Q: What is the target, and where does the binder sit?

A: It is the enamine deaminase RidA. A 75-residue minibinder lays its sheet across two helices and their neighbouring loops. All structures and effects on binding described here are computer predictions, not laboratory measurements.

Q: The target sequence is MSIKFCNPKNVPMPAAGYSNLAIIPANRRLLVLAGQIGNIMNGDILDGIEAQYHQALDNINSIVLSEGGTFKDVARITIFLTEKPDNALIKKSNKHYFSEQPPAMSWIYVSELFRPDVKVEIEAIAAVN

The starting binder is SNLDEMPSQLFIIDYKGIKVYIRVFPAFDEEKGKIELFFLISIQGKTYADELPLSYKDKLDDDILKEVVDEALNQ

Backbone model:
Amino acid sequence: MSIKFCNPKNVPMPAAGYSNLAIIPANRRLLVLAGQIGNIMNGDILDGIEAQYHQALDNINSIVLSEGGTFKDVARITIFLTEKPDNALIKKSNKHYFSEQPPAMSWIYVSELFRPDVKVEIEAIAAVN
Amino acid sequence: SNLDEMPSQLFIIDYKGIKVYIRVFPAFDEEKGKIELFFLISIQGKTYADELPLSYKDKLDDDILKEVVDEALNQ
Repeated sequence: MSIKFCNPKNVPMPAAGYSNLAIIPANRRLLVLAGQIGNIMNGDILDGIEAQYHQALDNINSIVLSEGGTFKDVARITIFLTEKPDNALIKKSNKHYFSEQPPAMSWIYVSELFRPDVKVEIEAIAAVN
Repeated sequence: SNLDEMPSQLFIIDYKGIKVYIRVFPAFDEEKGKIELFFLISIQGKTYADELPLSYKDKLDDDILKEVVDEALNQ
């Protein structure tokens, strides 16, 4: 049984491309991911916040795949950013990973992350069989 | 569509002594009303974008990637 994403009618519709609610079926394994940054296997952190954003989503996708899931099994993400990205580029990355039913999300600007060259960090919760 | 199953690919090239990251993935182009092959090009802290017809997905080589970088730098 898959995660049910919905927008309850008793609250305002989402202001952007996220779901207000993700309902995880009983007896699923909960995957609680460390915050992912825009790094690759050789240790490089990619240049540019939009590239880091895409890479962080890719790292989440890879972790979920390692447990037999797909990005449809990601119930929520929390995105921390140190500056405003180009929204058109972010939307392209989201369309690559998100299904028609996007995860629950928070989008948060912060003054700093772990290192000055880290521009984005994304936490995720997923649920798989 | 199998386009949701096409992986996002990352290329790392040396362009005139500069390390360049090129992210390639399929994405819907609203202006053209179809799925194109989208590029995020990262050069020295800046991100550029470009796109090519989806038919290029199996034709990516060093020459094409360097042309994409050339186009980005001429903007």

Which residues meet?

A: The binder's L10 and Y21 rest on the target's L46, while its F25 and L40 meet the target's H54. Salt bridges join binder K19 to target D44 and binder E30 to target K95.

Q: What happens with F to Y at position 38, Q to K at 44 and A to G at 49?

A: The variant is predicted to bind better and becomes the best design so far. On strand 3, Y38 gives up the target's L89 but hydrogen-bonds to its K92, plausibly through the added hydroxyl. Binder K44 keeps a backbone bond to target D47, and binder G49 hardly reaches the target. No substitution can be credited alone.

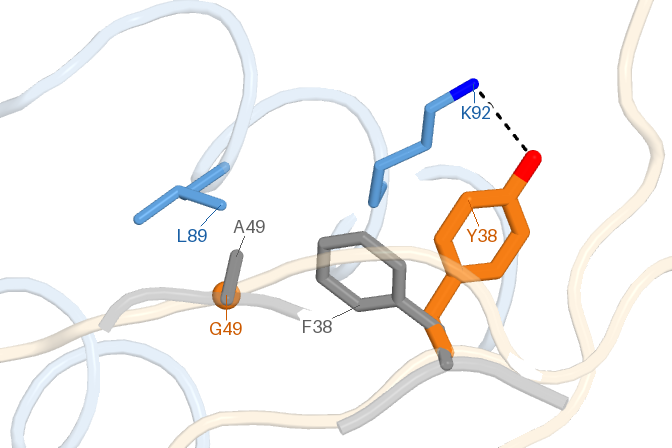
F to Y at 38 and A to G at 49 near target L89 and K92, with old side chains gray, new ones orange and target residues blue. Throughout, dashed lines are the polar contacts of just the one model drawn; only those that persist from model to model count as bonds in the text.

Q: And F to D at position 25, P to T at 26 and G to V at 49?

A: Predicted affinity falls sharply, and no reliable bound arrangement emerges. On strand 2, F25 lies against the target's H54, K92, S93 and H96, and P26 also holds H96. A small, charged aspartate probably cannot replace that broad ring, though the other substitutions may contribute.

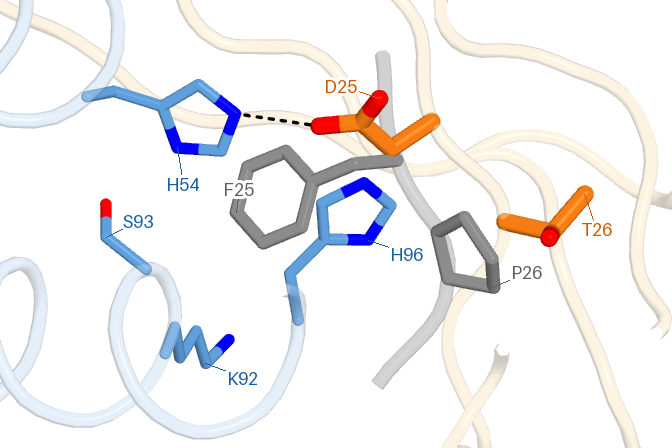
F to D at 25 and P to T at 26, with target H54, K92, S93 and H96.

Q: What about L to I at position 10, K to A at 19 and L to M at 40?

A: This is expected to be a weaker binder. I10 loses the target's I40, A19 cannot bridge to its D44, and M40 keeps its L89 but loses H54. Any of these losses could matter.

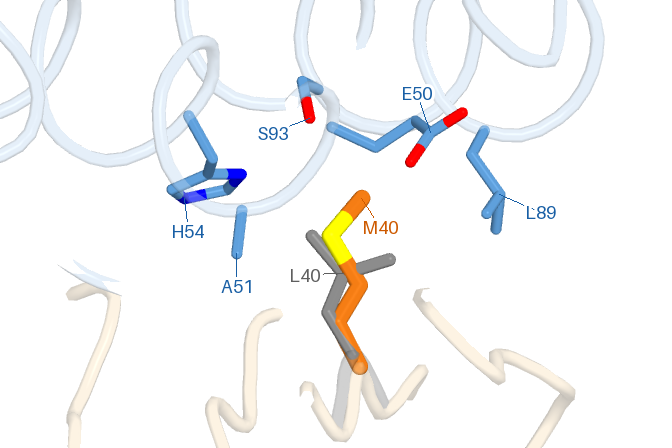
L to M at 40, with target H54, L89 and S93.

Q: How about S to M at position 8, Y to F at 38 and K to E at 66?

A: It is predicted to bind much worse. In its loop, M8 trades hydrogen bonds with the target's H54 and H96 for packing against H54, D58 and Y97. F38 loses the hydrogen bond to target K92, while binder position 66 stays off the interface. Removing both hydroxyls may be the cost.

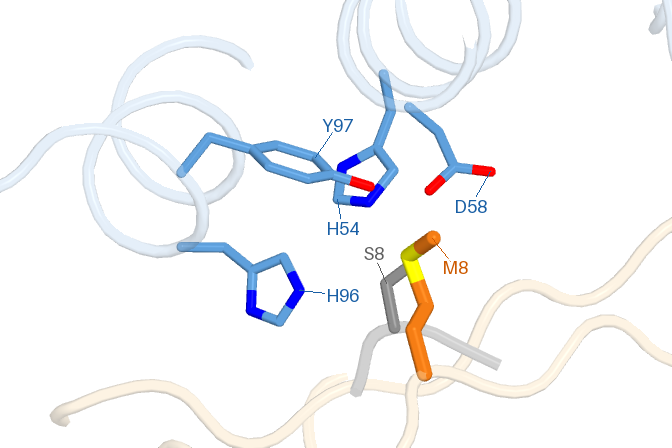
S to M at 8, with target H54, D58, H96 and Y97.

Q: And L to I at position 10, D to N at 29 and L to S at 40?

A: A large fall in affinity is predicted. I10 only grazes the target's I40 and L46, and N29 loses a marginal contact with its K92. Serine at 40, probably too short and polar, lets go of target H54 and L89.

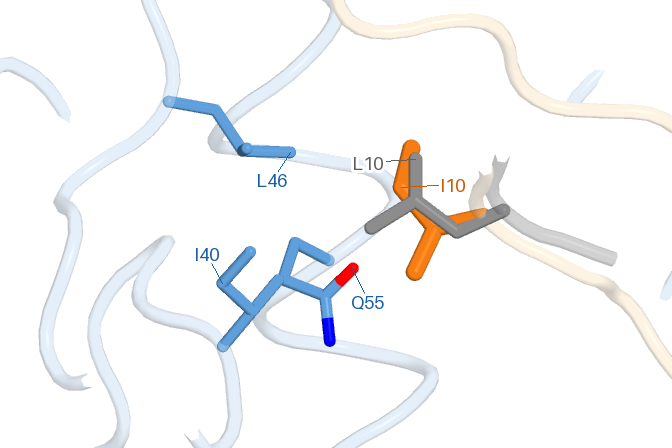
L to I at 10, with target I40, L46 and Q55.

Q: What does E to D at position 30 do?

A: Predicted affinity is essentially unchanged, so the best design so far stays. The shorter loop residue stops packing against the target's K95 but keeps the salt bridge, suggesting that charge matters more than length.

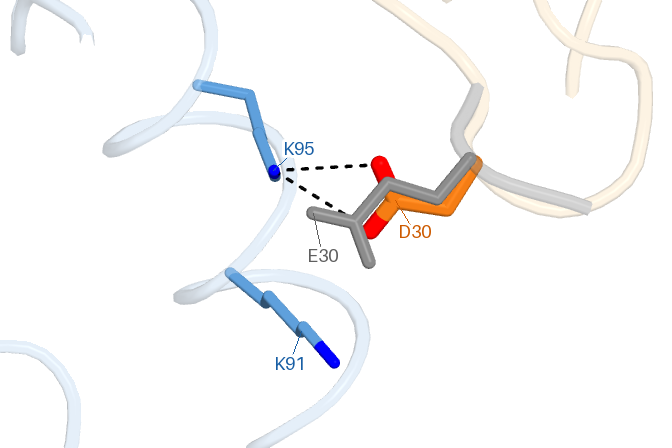
E to D at 30, with target K91 and K95.

Q: What about G to L at position 45, T to H at 47 and G to L at 49?

A: The variant is expected to be a far weaker binder, and its placement is uncertain. On strand 4, T47 hydrogen-bonds to the target's E50 and the backbone of A51, with both binder glycines near the target surface. Three larger side chains may not fit.

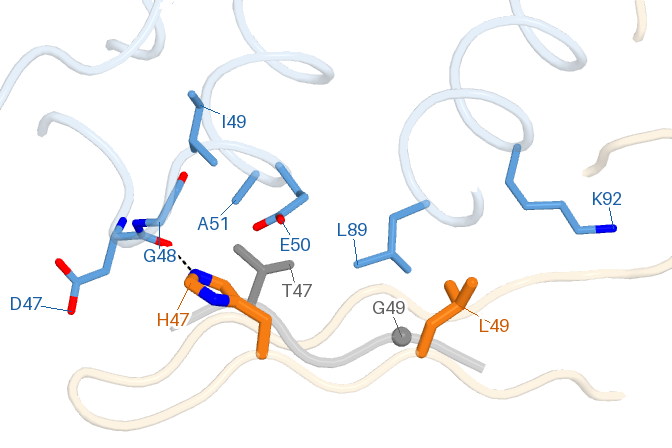
T to H at 47 and G to L at 49, with target E50, A51 and L89.

Q: And I to M at position 43?

A: Predicted affinity rises, making this the best design so far. Either side chain on strand 3 only brushes the target's D47, so direct contact does not explain it. New hydrogen bonds link binder Y21 to target N42, and binder G45 and T47 to target D47, perhaps through a small backbone adjustment.

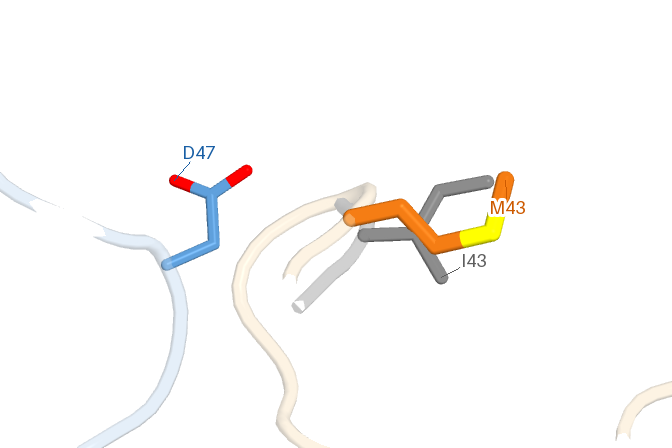
I to M at 43, with target D47.

Q: How about L to I at position 10, Y to H at 21 and E to K at 30?

A: It is predicted to bind worse. Both I10 and H21 lose the target's I40, and H21 also drops the bond to its N42 while retaining D44 and L46. Binder K30 forfeits the salt bridge to target K95, which now faces a like charge.

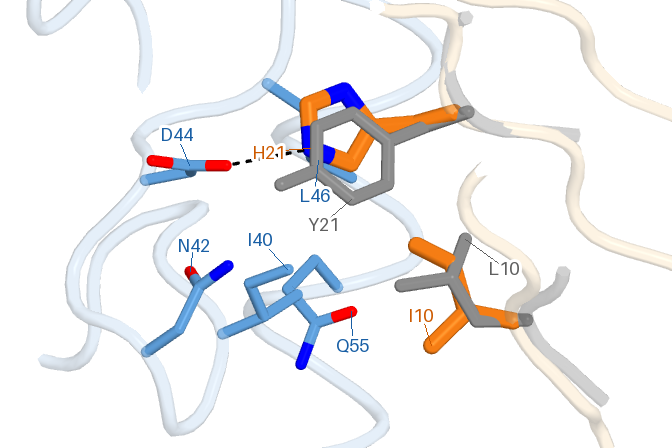
Y to H at 21 and L to I at 10, with target I40, N42, D44 and L46.

Q: What does S to T at position 8 do?

A: Predicted affinity drops steeply. T8 still hydrogen-bonds to the target's H54 and touches its H96, but stops packing on H54, and binder Y21 loses target N42. These modest changes do not readily explain so large a fall.

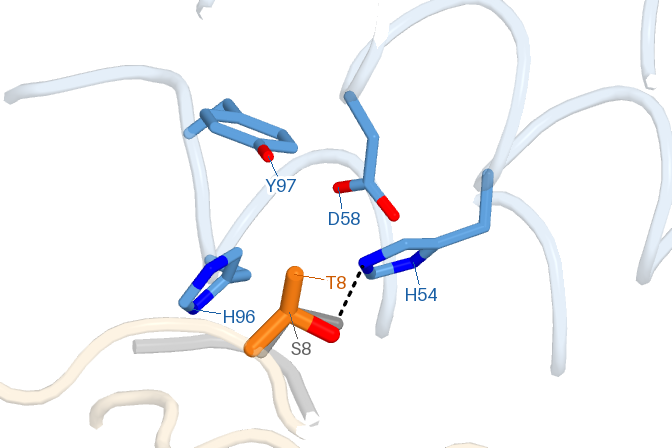
S to T at 8, with target H54, D58, H96 and Y97.

Q: And K to E at position 19, E to W at 30 and L to T at 40?

A: This is expected to be a much weaker binder. Both salt bridges, to the target's D44 and K95, disappear. Binder T40 loses target H54 and scarcely reaches L89, so charge pairing and packing suffer together.

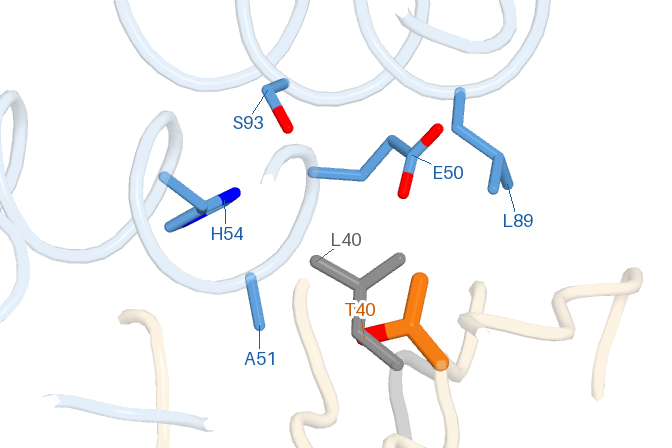
L to T at 40, with target H54, L89 and S93.

Q: What about A to E at position 27, K to N at 44 and T to R at 47?

A: It is predicted to bind far worse, with no dependable position on the target. Binder A27 nestles against target K92 and K95, while binder K44 and T47 bond to target D47. Long side chains at 27 and 47 may crowd these close approaches.

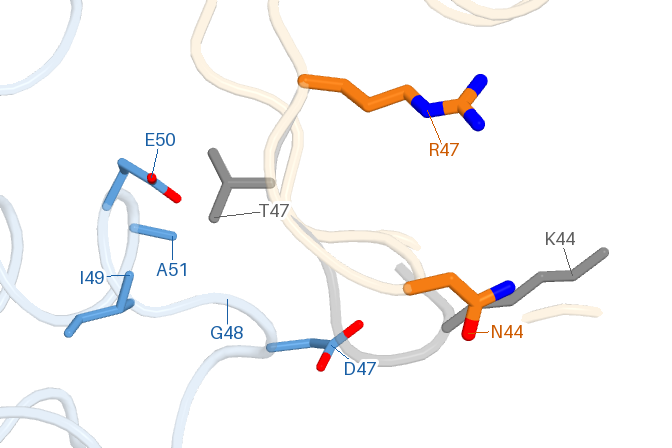
T to R at 47 and K to N at 44, with target D47, G48, E50 and A51.

Q: How about I to Y at position 35?

A: Predicted affinity holds about level, and the substitution is not kept. Neither side chain on strand 3 has a lasting target contact. Binder T47 loses some contacts, apparently at little cost.

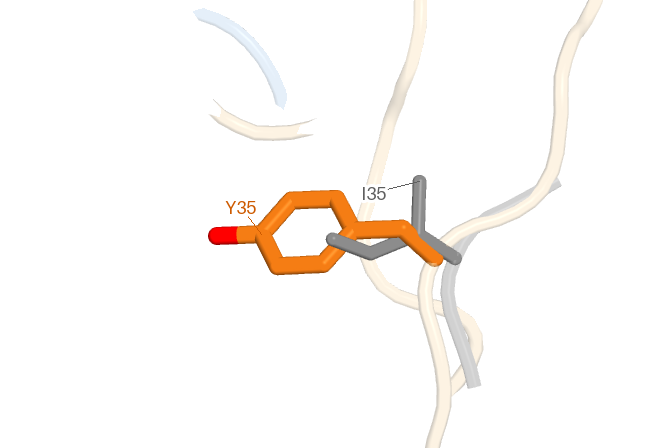
I to Y at 35, with no target residue close enough to draw.

Q: And A to V at position 27, F to M at 28 and G to L at 45?

A: A far weaker binder is expected, and no trustworthy complex forms. Binder A27 and F28 lie by target K92 and K95, and the backbone of binder G45 bonds to target D47. Extra bulk at 27 or lost loop flexibility at 45 could be responsible.

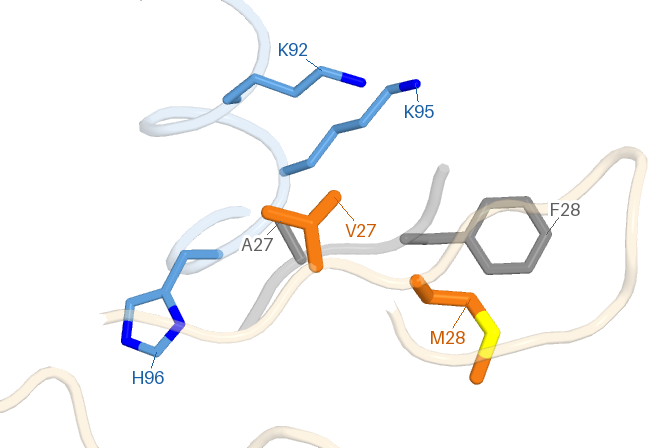
A to V at 27 and F to M at 28, with target K92, K95 and H96.

Q: What does R to L at position 23 do?

A: It is predicted to bind about as well, and is not carried forward. On strand 2, leucine gives up a hydrogen bond to the target's Q55 and a salt bridge to its D58, but adds L46 and A51 to the packing on H54. The nonpolar gain seems to offset the polar loss.

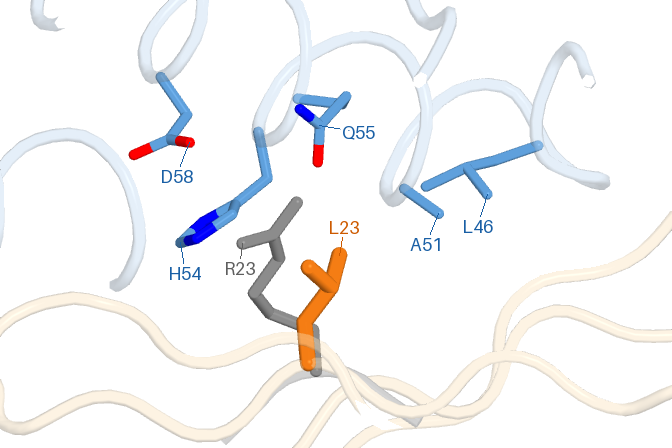
R to L at 23, with target L46, A51, H54, Q55 and D58.

Q: And S to T at position 8, R to L at 23 and E to D at 30?

A: Predicted affinity rises, and this becomes the best design so far. T8 hydrogen-bonds to the target's H54, H96 and Y97, L23 packs against its L46, A51 and H54, and D30 keeps the bridge to its K95. None of these helps alone, so they appear to cooperate. Perhaps removing the arginine lets threonine settle beside target H54.

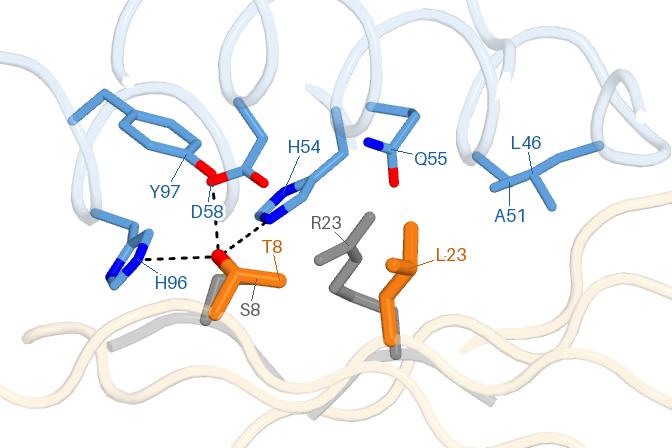
S to T at 8 and R to L at 23, with target L46, A51, H54, H96 and Y97.

Q: Which design is best overall?

A: That one, which is predicted to bind far better than the start and has a confidently modelled interface. It carries T8, L23, D30, Y38, M43, K44 and G49.

Its sequence is SNLDEMPTQLFIIDYKGIKVYILVFPAFDDEKGKIELYFLISMKGKTYGDELPLSYKDKLDDDILKEVVDEALNQ

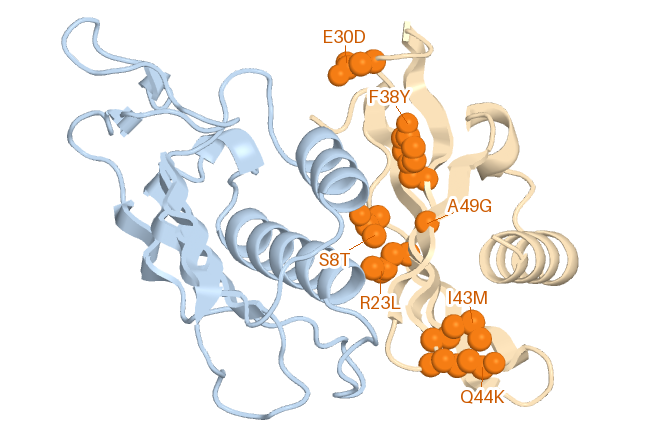
The final complex, with the target pale blue, the binder pale orange and side chains that differ from the start as orange spheres.

Q: What does this target want from a binder?

A: The predictions favor a nonpolar centre, with binder F25 and L40 against target H54, and binder L10 and Y21 by target I40 and L46. Around it, they favor a positive residue at binder position 19 for target D44, an acid at 30 for target K95, tyrosine at 38 by target K92, and methionine at 43. Binder position 8 suits a small hydroxyl side chain, with threonine favored only alongside L23 and D30.

They disfavor polar replacements at binder positions 25 and 40, reversed charges at 19 and 30, and added bulk at 27, 45, 47 and 49. Those warnings come from combined substitutions, so each position's share remains uncertain.